The target is the iron-sulfur cluster assembly protein CyaY from Histophilus somni.

Target sequence: MNIAEYHQNIEQVWLQIEEQLEEQGCDVDCDTQGSVFTITFADRSQIVVNKQEPLLELWLASKAGGFHFAFKNNQWIAQDGKLFWQCLEQACLAHGEQVSFS

Starting nanobody, numbered sequentially along the chain: EVQLQASGGGLVQAGGSLRLSCAASRSIAGDIYMGWYRQAPGKQRELVASIFIGGSIYYPDSVKGRFAISRDNAENTVYLQMNSLKPEDTAVYYCNTLGSDKEDFWGQGTQVTVSS

This is the structural model for those sequences.
Amino acid sequence: MNIAEYHQNIEQVWLQIEEQLEEQGCDVDCDTQGSVFTITFADRSQIVVNKQEPLLELWLASKAGGFHFAFKNNQWIAQDGKLFWQCLEQACLAHGEQVSFS
Amino acid sequence: EVQLQASGGGLVQAGGSLRLSCAASRSIAGDIYMGWYRQAPGKQRELVASIFIGGSIYYPDSVKGRFAISRDNAENTVYLQMNSLKPEDTAVYYCNTLGSDKEDFWGQGTQVTVSS
């Protein structure tokens, strides 16, 4: 995966997050600042999803913990085999919103 | 402007130890994550340790069990303890942080050279 494909894949991730949070009626605010995508919940807690361009990785920080994902087999996968979308669903639930990205 | 100053590098024999420090010019207590990276000549930069605000810590297999990341919020400093060093650990080591303001910062590198 080259740098251009990396950024294009991440932009699709941002779009999917925003679309599903809105479509499913979640009470959140999404914001992008540079490489950082932030989901702010009603209690003011946040999920942070960040580009790690030198590693071609996607990083997730939330109440549920911190995770690193690499792009393999058309999926964002952590070293322990967890999928980004499953981790994000669990993070959203920990922050008070039930949402499916699948 | 936030400054990160990495230090503690040097020349060490294989099997030896070094402790790197990354001193920040501001409070690190609210930083979302902090990480140590390395880059050898002609290689891509790689992560060697990260620590998240909630305490999650990650190491790649190449350094797991040999390297330990920690932070001291009172001194605004992040450390990398490197033990059982190998010649393949030779690189410039960089620290990085993502602040609560969603800005990422990179420190100047510190050279680590491990002789066989």
């Amino acid at each position: 995966m080259n740098i251009a494909e990396y950024h294009q894949n991440i932009e699709q991730v941002w779009l999917q997050i925003e679309e599903q949070l809105e479509e499913q009626g979640c009470d959140v605010d999404c914001d992008t600042q540079g490489s950082v995508f932030t989901i702010t919940f009603a209690d003011r807690s946040q999920i942070v999803v960040n580009k790690q361009e030198p590693l071609l990785e996607l990083w997730l920080a939330s109440k549920a913990g911190g995770f690193h994902f690499a792009f393999k087999n058309n999926q964002w996968i952590a070293q322990d085999g967890k999928l980004f979308w499953q981790c994000l669903e669990q993070a959203c639930l920990a922050h008070g919103e039930q949402v499916s990205f699948s | 402007e936030v400054q990160l100053q990495a230090s503690g590098g040097g020349l060490v024999q294989a099997g030896g130890s070094l402790r790197l420090s990354c001193a920040a010019s501001r409070s690190i207590a609210g930083d979302i994550y902090m990480g140590w990276y390395r880059q050898a000549p002609g290689k891509q930069r790689e992560l060697v340790a990260s620590i998240f605000i909630g305490g999650s810590i990650y190491y790649p297999d190449s350094v797991k069990g040999r390297f330990a990341i920690s932070r001291d919020n009172a001194e605004n400093t992040v450390y990398l303890q490197m033990n059982s060093l190998k010649p393949e650990d030779t690189a410039v080591y960089y620290c990085n942080t993502l602040g609560s303001d969603k800005e990422d910062f990179w420190g100047q590198g510190t050279q680590v050279t491990v002789s066989s």

All structures and effects on binding described here are computed predictions, not measurements.

Round 1 makes two mutations in the starting nanobody, Ser56Asp in CDR2 and Glu103Asp in CDR3. Ser56 grazes the target's Gly65 and Gly66, and Glu103 its Gln33. Predicted affinity decreases sharply, and the variant has no reliable placement on CyaY. Such faint original contacts do not explain so large a loss, and the starting sequence remains the working design.

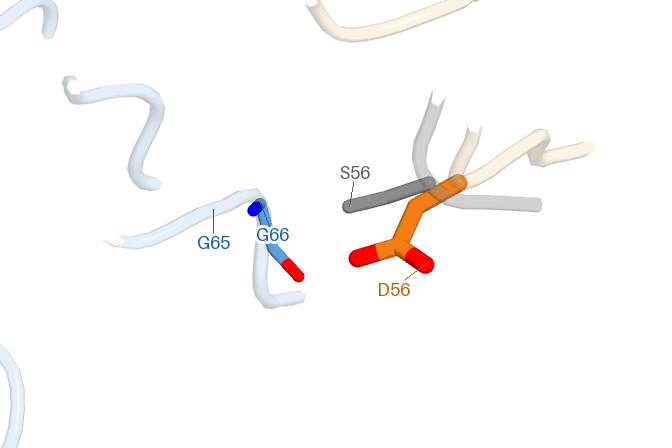
Ser56Asp beside target Gly65 and Gly66, with the old side chain in gray, the new one in orange and target residues in blue. Here and below, any dashes link polar atoms that lie close in one sampled model; the discussion ignores those that don't recur across predictions.

Round 2 pairs Ser50Ile with Tyr58Phe in CDR2. Ser50 rests on target Trp59 and hydrogen-bonds to target His68, while Tyr58 lies against the target's His68 and Gln79, bonding to the latter. The pair is predicted to weaken binding greatly and is dropped. No trustworthy complex emerges. Both hydroxyls are gone, and a branched isoleucine may not fit where serine does.

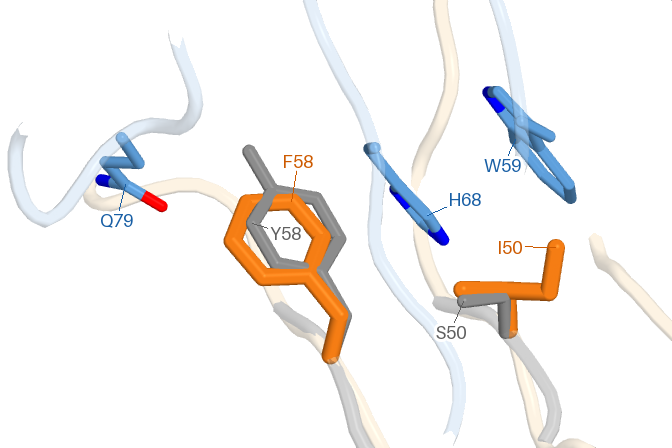
Tyr58Phe and Ser50Ile overlaid on the earlier design's pose, with target Trp59, His68 and Gln79.

Round 3 tries Tyr33Arg in CDR1 and Lys102Glu in CDR3. Tyr33 hydrogen-bonds to the target's Asn50 and Gln52 and presses against its Asn50 and Trp59. Lys102 lies across target Val36 and Val48 and bonds to target Gln46. The variant is a much poorer predicted binder and is set aside. Its contacts are uncertain, but losing the ring at 33 or shortening and reversing the charge at 102 could each be costly.

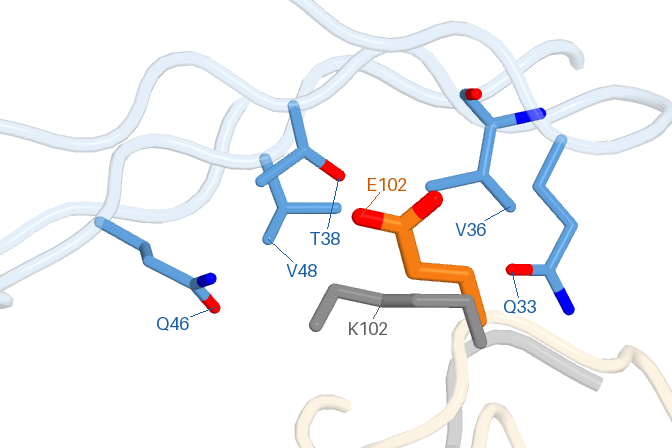
Lys102Glu overlaid on the earlier design's pose, near target Val36, Gln46 and Val48.

In round 4, Tyr58Ile replaces the ring beside target His68 and Gln79, and Lys102Gly removes the side chain that reaches target Val36, Val48 and Gln46. Predicted affinity falls steeply, so neither is kept. The variant finds no clear binding position. Glycine would leave the two valines uncovered and may also loosen CDR3.

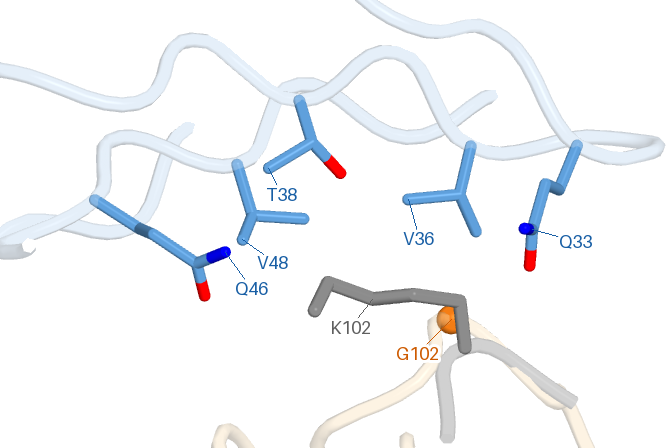
Lys102Gly with target Gln33, Val36, Thr38, Gln46 and Val48.

Round 5 introduces Phe52Leu and Tyr58Leu in CDR2. Phe52 nestles among the target's Trp59, Ala61, Gly66 and His68, and Tyr58 meets its His68 and Gln79. These mutations are predicted to weaken binding severely and are discarded. There is no dependable structure to inspect, though leucine plausibly cannot cover the patch that the flat phenylalanine ring spans.

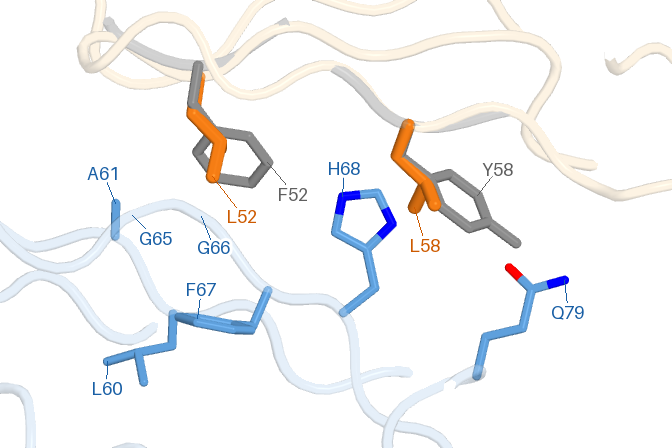
Phe52Leu and Tyr58Leu overlaid on the earlier design's pose, near target Ala61, Gly66, His68 and Gln79.

Round 6 combines Tyr58Ile, at the contact with target His68 and Gln79, and Lys102Phe, at the contact with target Val36, Val48 and Gln46. The result is a poorer predicted binder, and the working design stands. Placement is again uncertain, but the loss is smaller than in round 4, which differs only at 102. Phenylalanine may preserve some packing over the valines that glycine cannot.

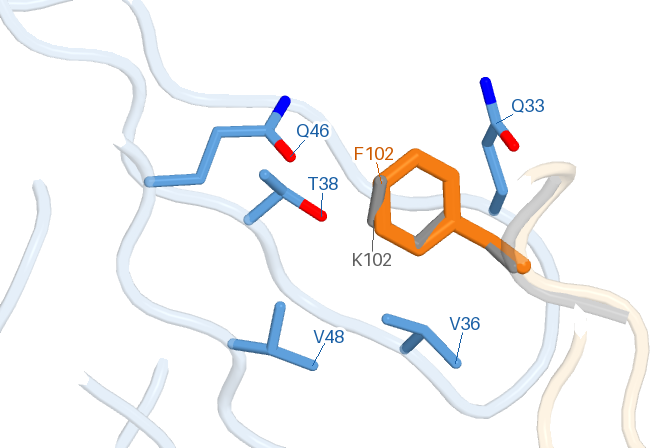
Lys102Phe with target Gln33, Val36, Thr38, Gln46 and Val48.

Round 7 changes two CDR2 serines through Ser50His and Ser56Thr. The first serine contacts target Trp59 and His68, and the second skims target Gly65 and Gly66. A large decrease in predicted affinity rules the pair out. The complex is poorly defined, but as in round 2, a larger residue at 50 may crowd the target's two rings.

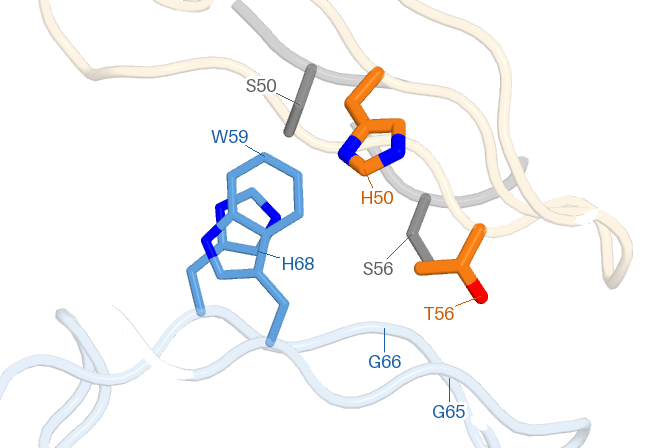
Ser50His and Ser56Thr with target Trp59, Gly65, Gly66 and His68.

Round 8 tests Ser56His with Asn96Tyr in CDR3. Both original residues make only glancing contact, Ser56 with target Gly65 and Gly66 and Asn96 with target Gln52. This is a far poorer predicted binder and is not retained. With no settled binding mode, the cause is unclear, although either site might lack room for a ring.

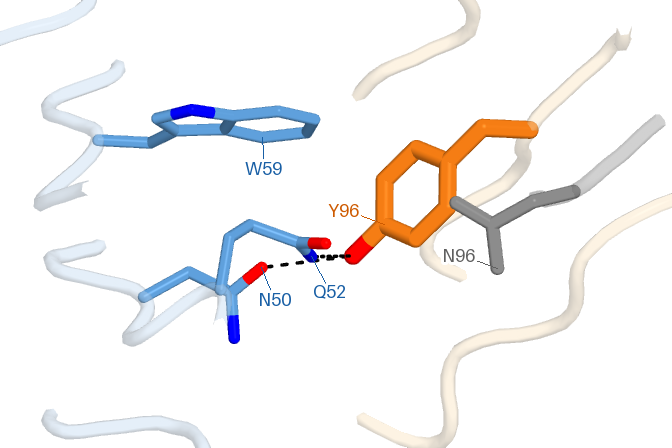
Asn96Tyr with target Asn50, Gln52 and Trp59.

Round 9 makes Ser50Tyr and Tyr59His in CDR2. Ser50 sits against target Trp59 and bonds to target His68, while the binder's Tyr59 just reaches target Gln79. Binding is predicted to weaken greatly, and both are dropped. The new contacts cannot be assigned. All three larger replacements for Ser50 accompany heavy losses, suggesting a tight site, although none is tested alone.

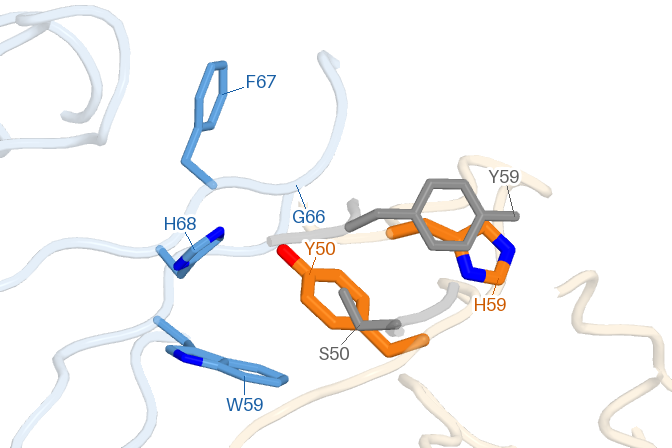
Ser50Tyr and Tyr59His with target Trp59, Gly66, Phe67 and His68.

Round 10 brings together Tyr58Arg and, in CDR3, Asp101Val. Tyr58 contacts target His68 and Gln79, and Asp101 forms a backbone hydrogen bond with target Gln33. Predicted affinity drops far below that of the working design, which stays unchanged. No convincing arrangement is found. Arginine may be too long for its site, or the branched valine may shift the loop's backbone.

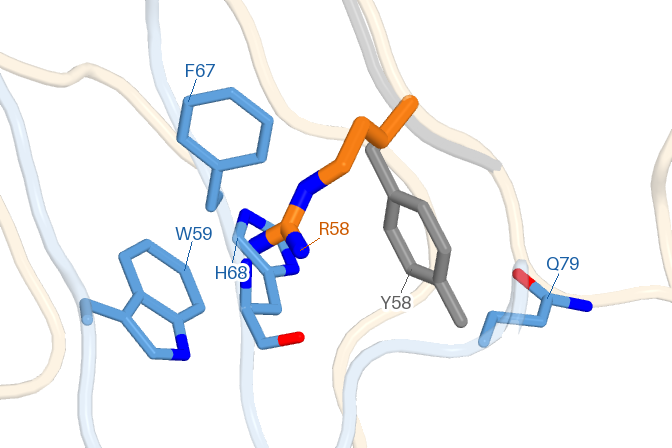
Tyr58Arg overlaid on the earlier design's pose, with target Trp59, Phe67, His68 and Gln79.

In round 11, Tyr33Ser and Tyr58Ser replace one ring facing target Asn50, Gln52 and Trp59 and another facing target His68 and Gln79. A much poorer predicted binder results and is set aside. Its position on CyaY is unresolved, but serine at 33 is probably too short to reproduce the tyrosine's packing.

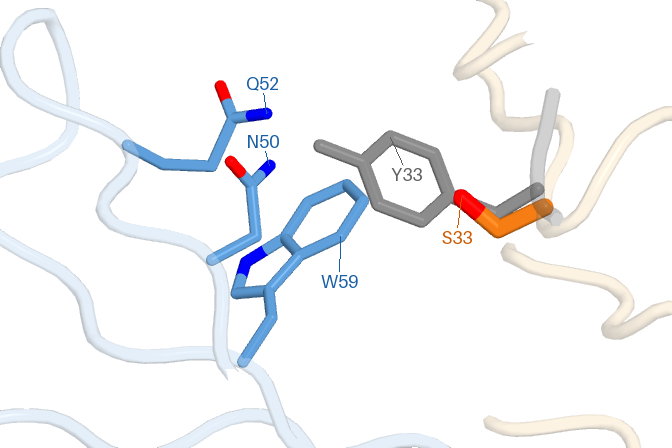
Tyr33Ser with target Asn50, Gln52 and Trp59.

Round 12 tries Gly30Asn in CDR1 with Lys102Tyr. Gly30 has no persistent contact with CyaY, whereas Lys102 meets the target's Val36, Val48 and Gln46. The combination is predicted to weaken binding sharply and is not kept. Although the variant cannot be placed reliably, suspicion falls on 102, where a rigid ring replaces a flexible chain with a charged tip.

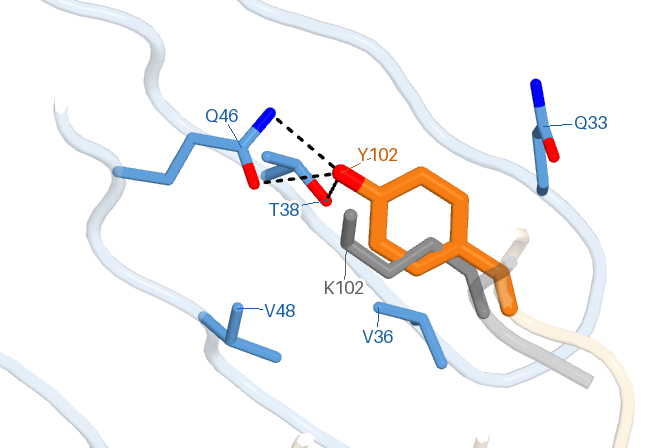
Lys102Tyr with target Gln33, Val36, Thr38, Gln46 and Val48.

Round 13 alters CDR3 with Leu98Tyr and Asp104Arg. Leu98 is tucked against target Val36 and Asn50, and Asp104 brushes target Ser35. Predicted affinity decreases greatly, so the pair is discarded. The modelled complex is too uncertain to read. Tyrosine may overfill the leucine's space, and the charge reversal at 104 could disturb the loop.

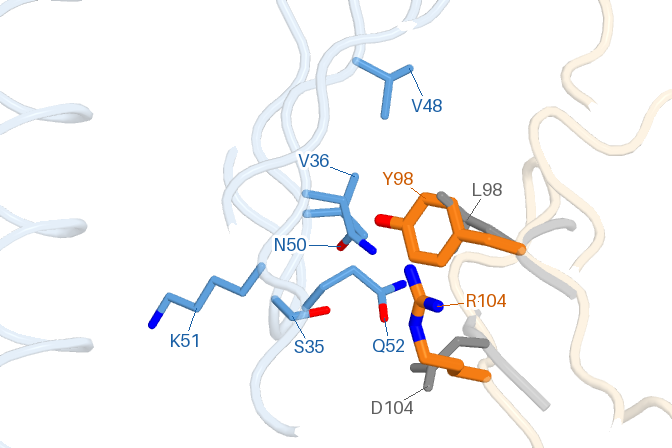
Leu98Tyr and Asp104Arg overlaid on the earlier design's pose, near target Ser35, Val36, Asn50 and Gln52.

Round 14 pairs Tyr33Ala with Ser56Thr. Tyr33 engages the target's Asn50, Gln52 and Trp59, while Ser56 lightly touches its Gly65 and Gly66. The variant is a far poorer predicted binder and goes no further. It has no well-defined fit, and the likeliest reason is that alanine supplies neither the ring nor its hydrogen bonds.

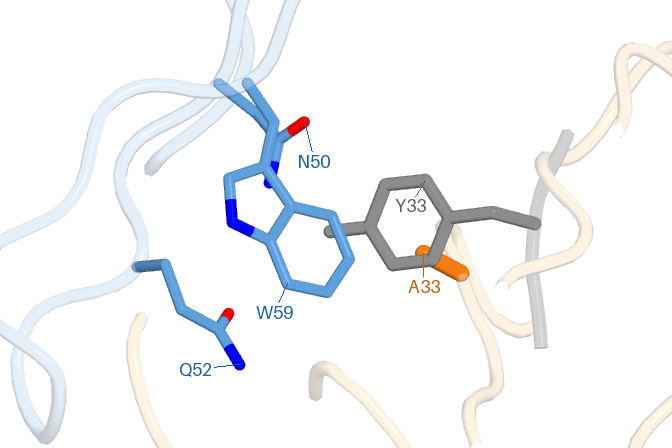
Tyr33Ala with target Asn50, Gln52 and Trp59.

Round 15 makes Tyr33Trp and Tyr58Asn. Tyr33 bonds to the target's Asn50 and Gln52 and leans on its Trp59, while Tyr58 contacts target His68 and Gln79. Predicted affinity increases greatly, and this variant becomes the working design. Trp33 keeps the hydrogen bond to target Asn50 and packs against the target's Asn50, Gln52 and Trp59, though the bond to Gln52 is gone. Asn58 still rests on target His68 but gives up target Gln79. The broader indole ring probably covers this patch more fully while still offering a hydrogen-bond donor, which fits the losses seen with arginine, serine and alanine at 33. Neither mutation is tested alone, however, so the gain belongs to the pair.

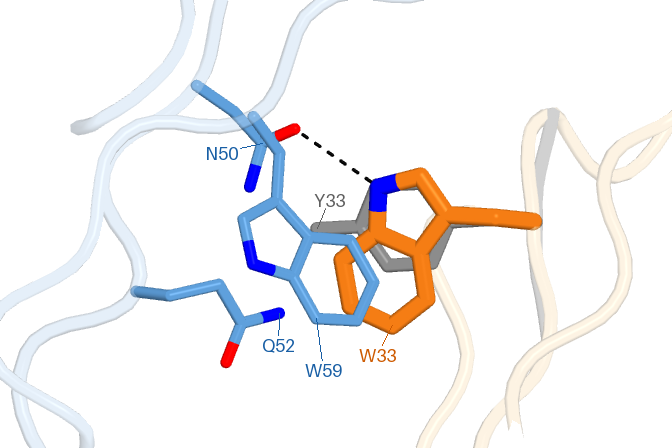
Tyr33Trp with target Asn50, Gln52 and Trp59.

Round 16 adds Gly30Asn and Asp104Glu to the new working design, in which neither original residue holds a steady contact with CyaY. The pair is predicted to strengthen binding, and both are carried forward. Asn30 makes no lasting contact either, and Glu104 only grazes target Gln52. Elsewhere, the binder's Asp101 regains its backbone hydrogen bond to target Gln33, which is missing from the round 15 design. The mutated residues' own contacts do little to explain the gain, which may come from a subtle shift in CDR3. Since Gly30Asn is tolerated here, Lys102Tyr looks the likelier cause of the loss in round 12.

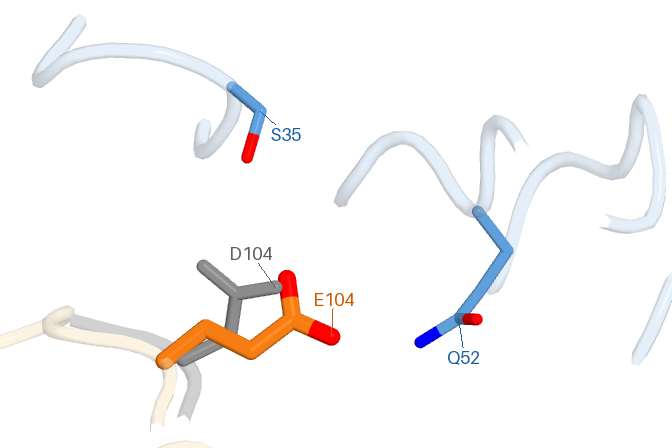
Asp104Glu with target Ser35 and Gln52.

Round 17 tests Ile32Phe in CDR1 and Tyr59Met in CDR2. Ile32 rests against target Val48, and the binder's Tyr59 skims target Gln79. Predicted affinity decreases, and neither mutation is adopted. Phe32 reaches target Ala61 as well as Val48, and Met59 keeps the faint contact with Gln79, but the binder's framework Leu47 loses its packing against target Leu55. The larger ring may tilt the nanobody, gaining a contact in one place at the expense of another, though the methionine could also contribute.

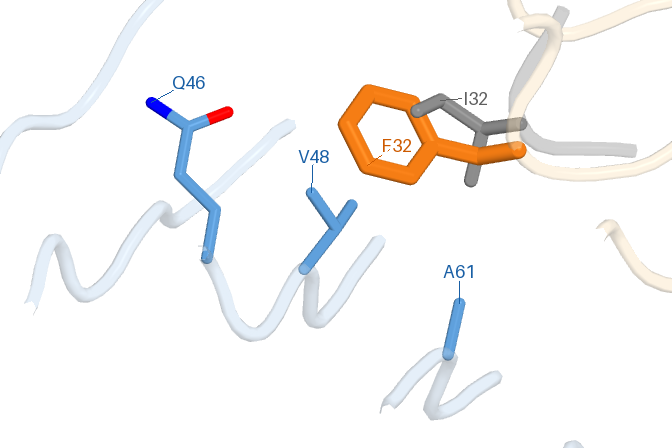
Ile32Phe with target Gln46, Val48 and Ala61.

The best design overall comes from round 16. It carries Gly30Asn, Tyr33Trp, Tyr58Asn and Asp104Glu, has a confidently modelled interface, and is a far better predicted binder than the starting nanobody.

Final sequence: EVQLQASGGGLVQAGGSLRLSCAASRSIANDIWMGWYRQAPGKQRELVASIFIGGSINYPDSVKGRFAISRDNAENTVYLQMNSLKPEDTAVYYCNTLGSDKEEFWGQGTQVTVSS

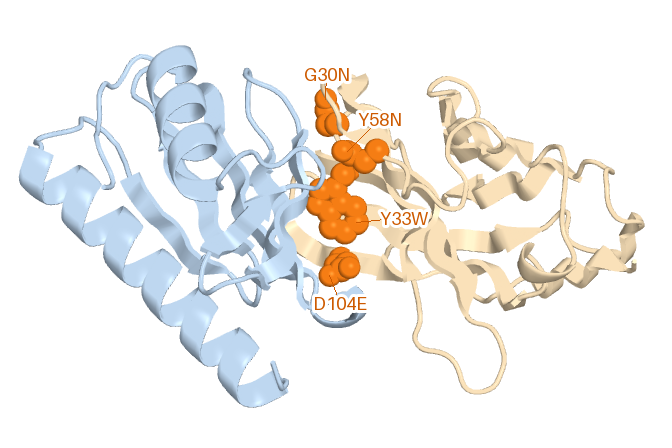
The whole final complex, with the target in pale blue, the binder in pale orange and side chains that differ from the start as orange spheres.

The predictions favor a binder that surrounds the target's Trp59 with aromatic rings and close-fitting neighbors. Binder position 33 does best with a large ring that can donate a hydrogen bond: tryptophan, against target Asn50 and Gln52, paired with asparagine at 58 beside target His68. The binder's Phe52 and small, polar Ser50 both bridge target Trp59 and His68. Its framework helps too, with Tyr37 and Leu47 covering target Leu55, Tyr37 bonding to target Gln52, and Asp61 to target Gln79.

Over the target's Val36 and Val48, the predictions favor the aliphatic chains of binder Ile32, Leu98 and Lys102, with the lysine also touching target Thr38 and bonding to target Gln46. Polar contacts complete the modelled interface, from binder Ser56 to the backbone of target Gly66 and from binder Asp101 and Glu103 to target Gln33.

The changes to avoid in the binder are enlarging Ser50, replacing Ser56 or Lys102, removing the ring at 33 or 52, and putting rings at 32, 96 or 98. Because mutations are always tested in pairs, these are patterns in the predictions and do not establish the effect of any one residue.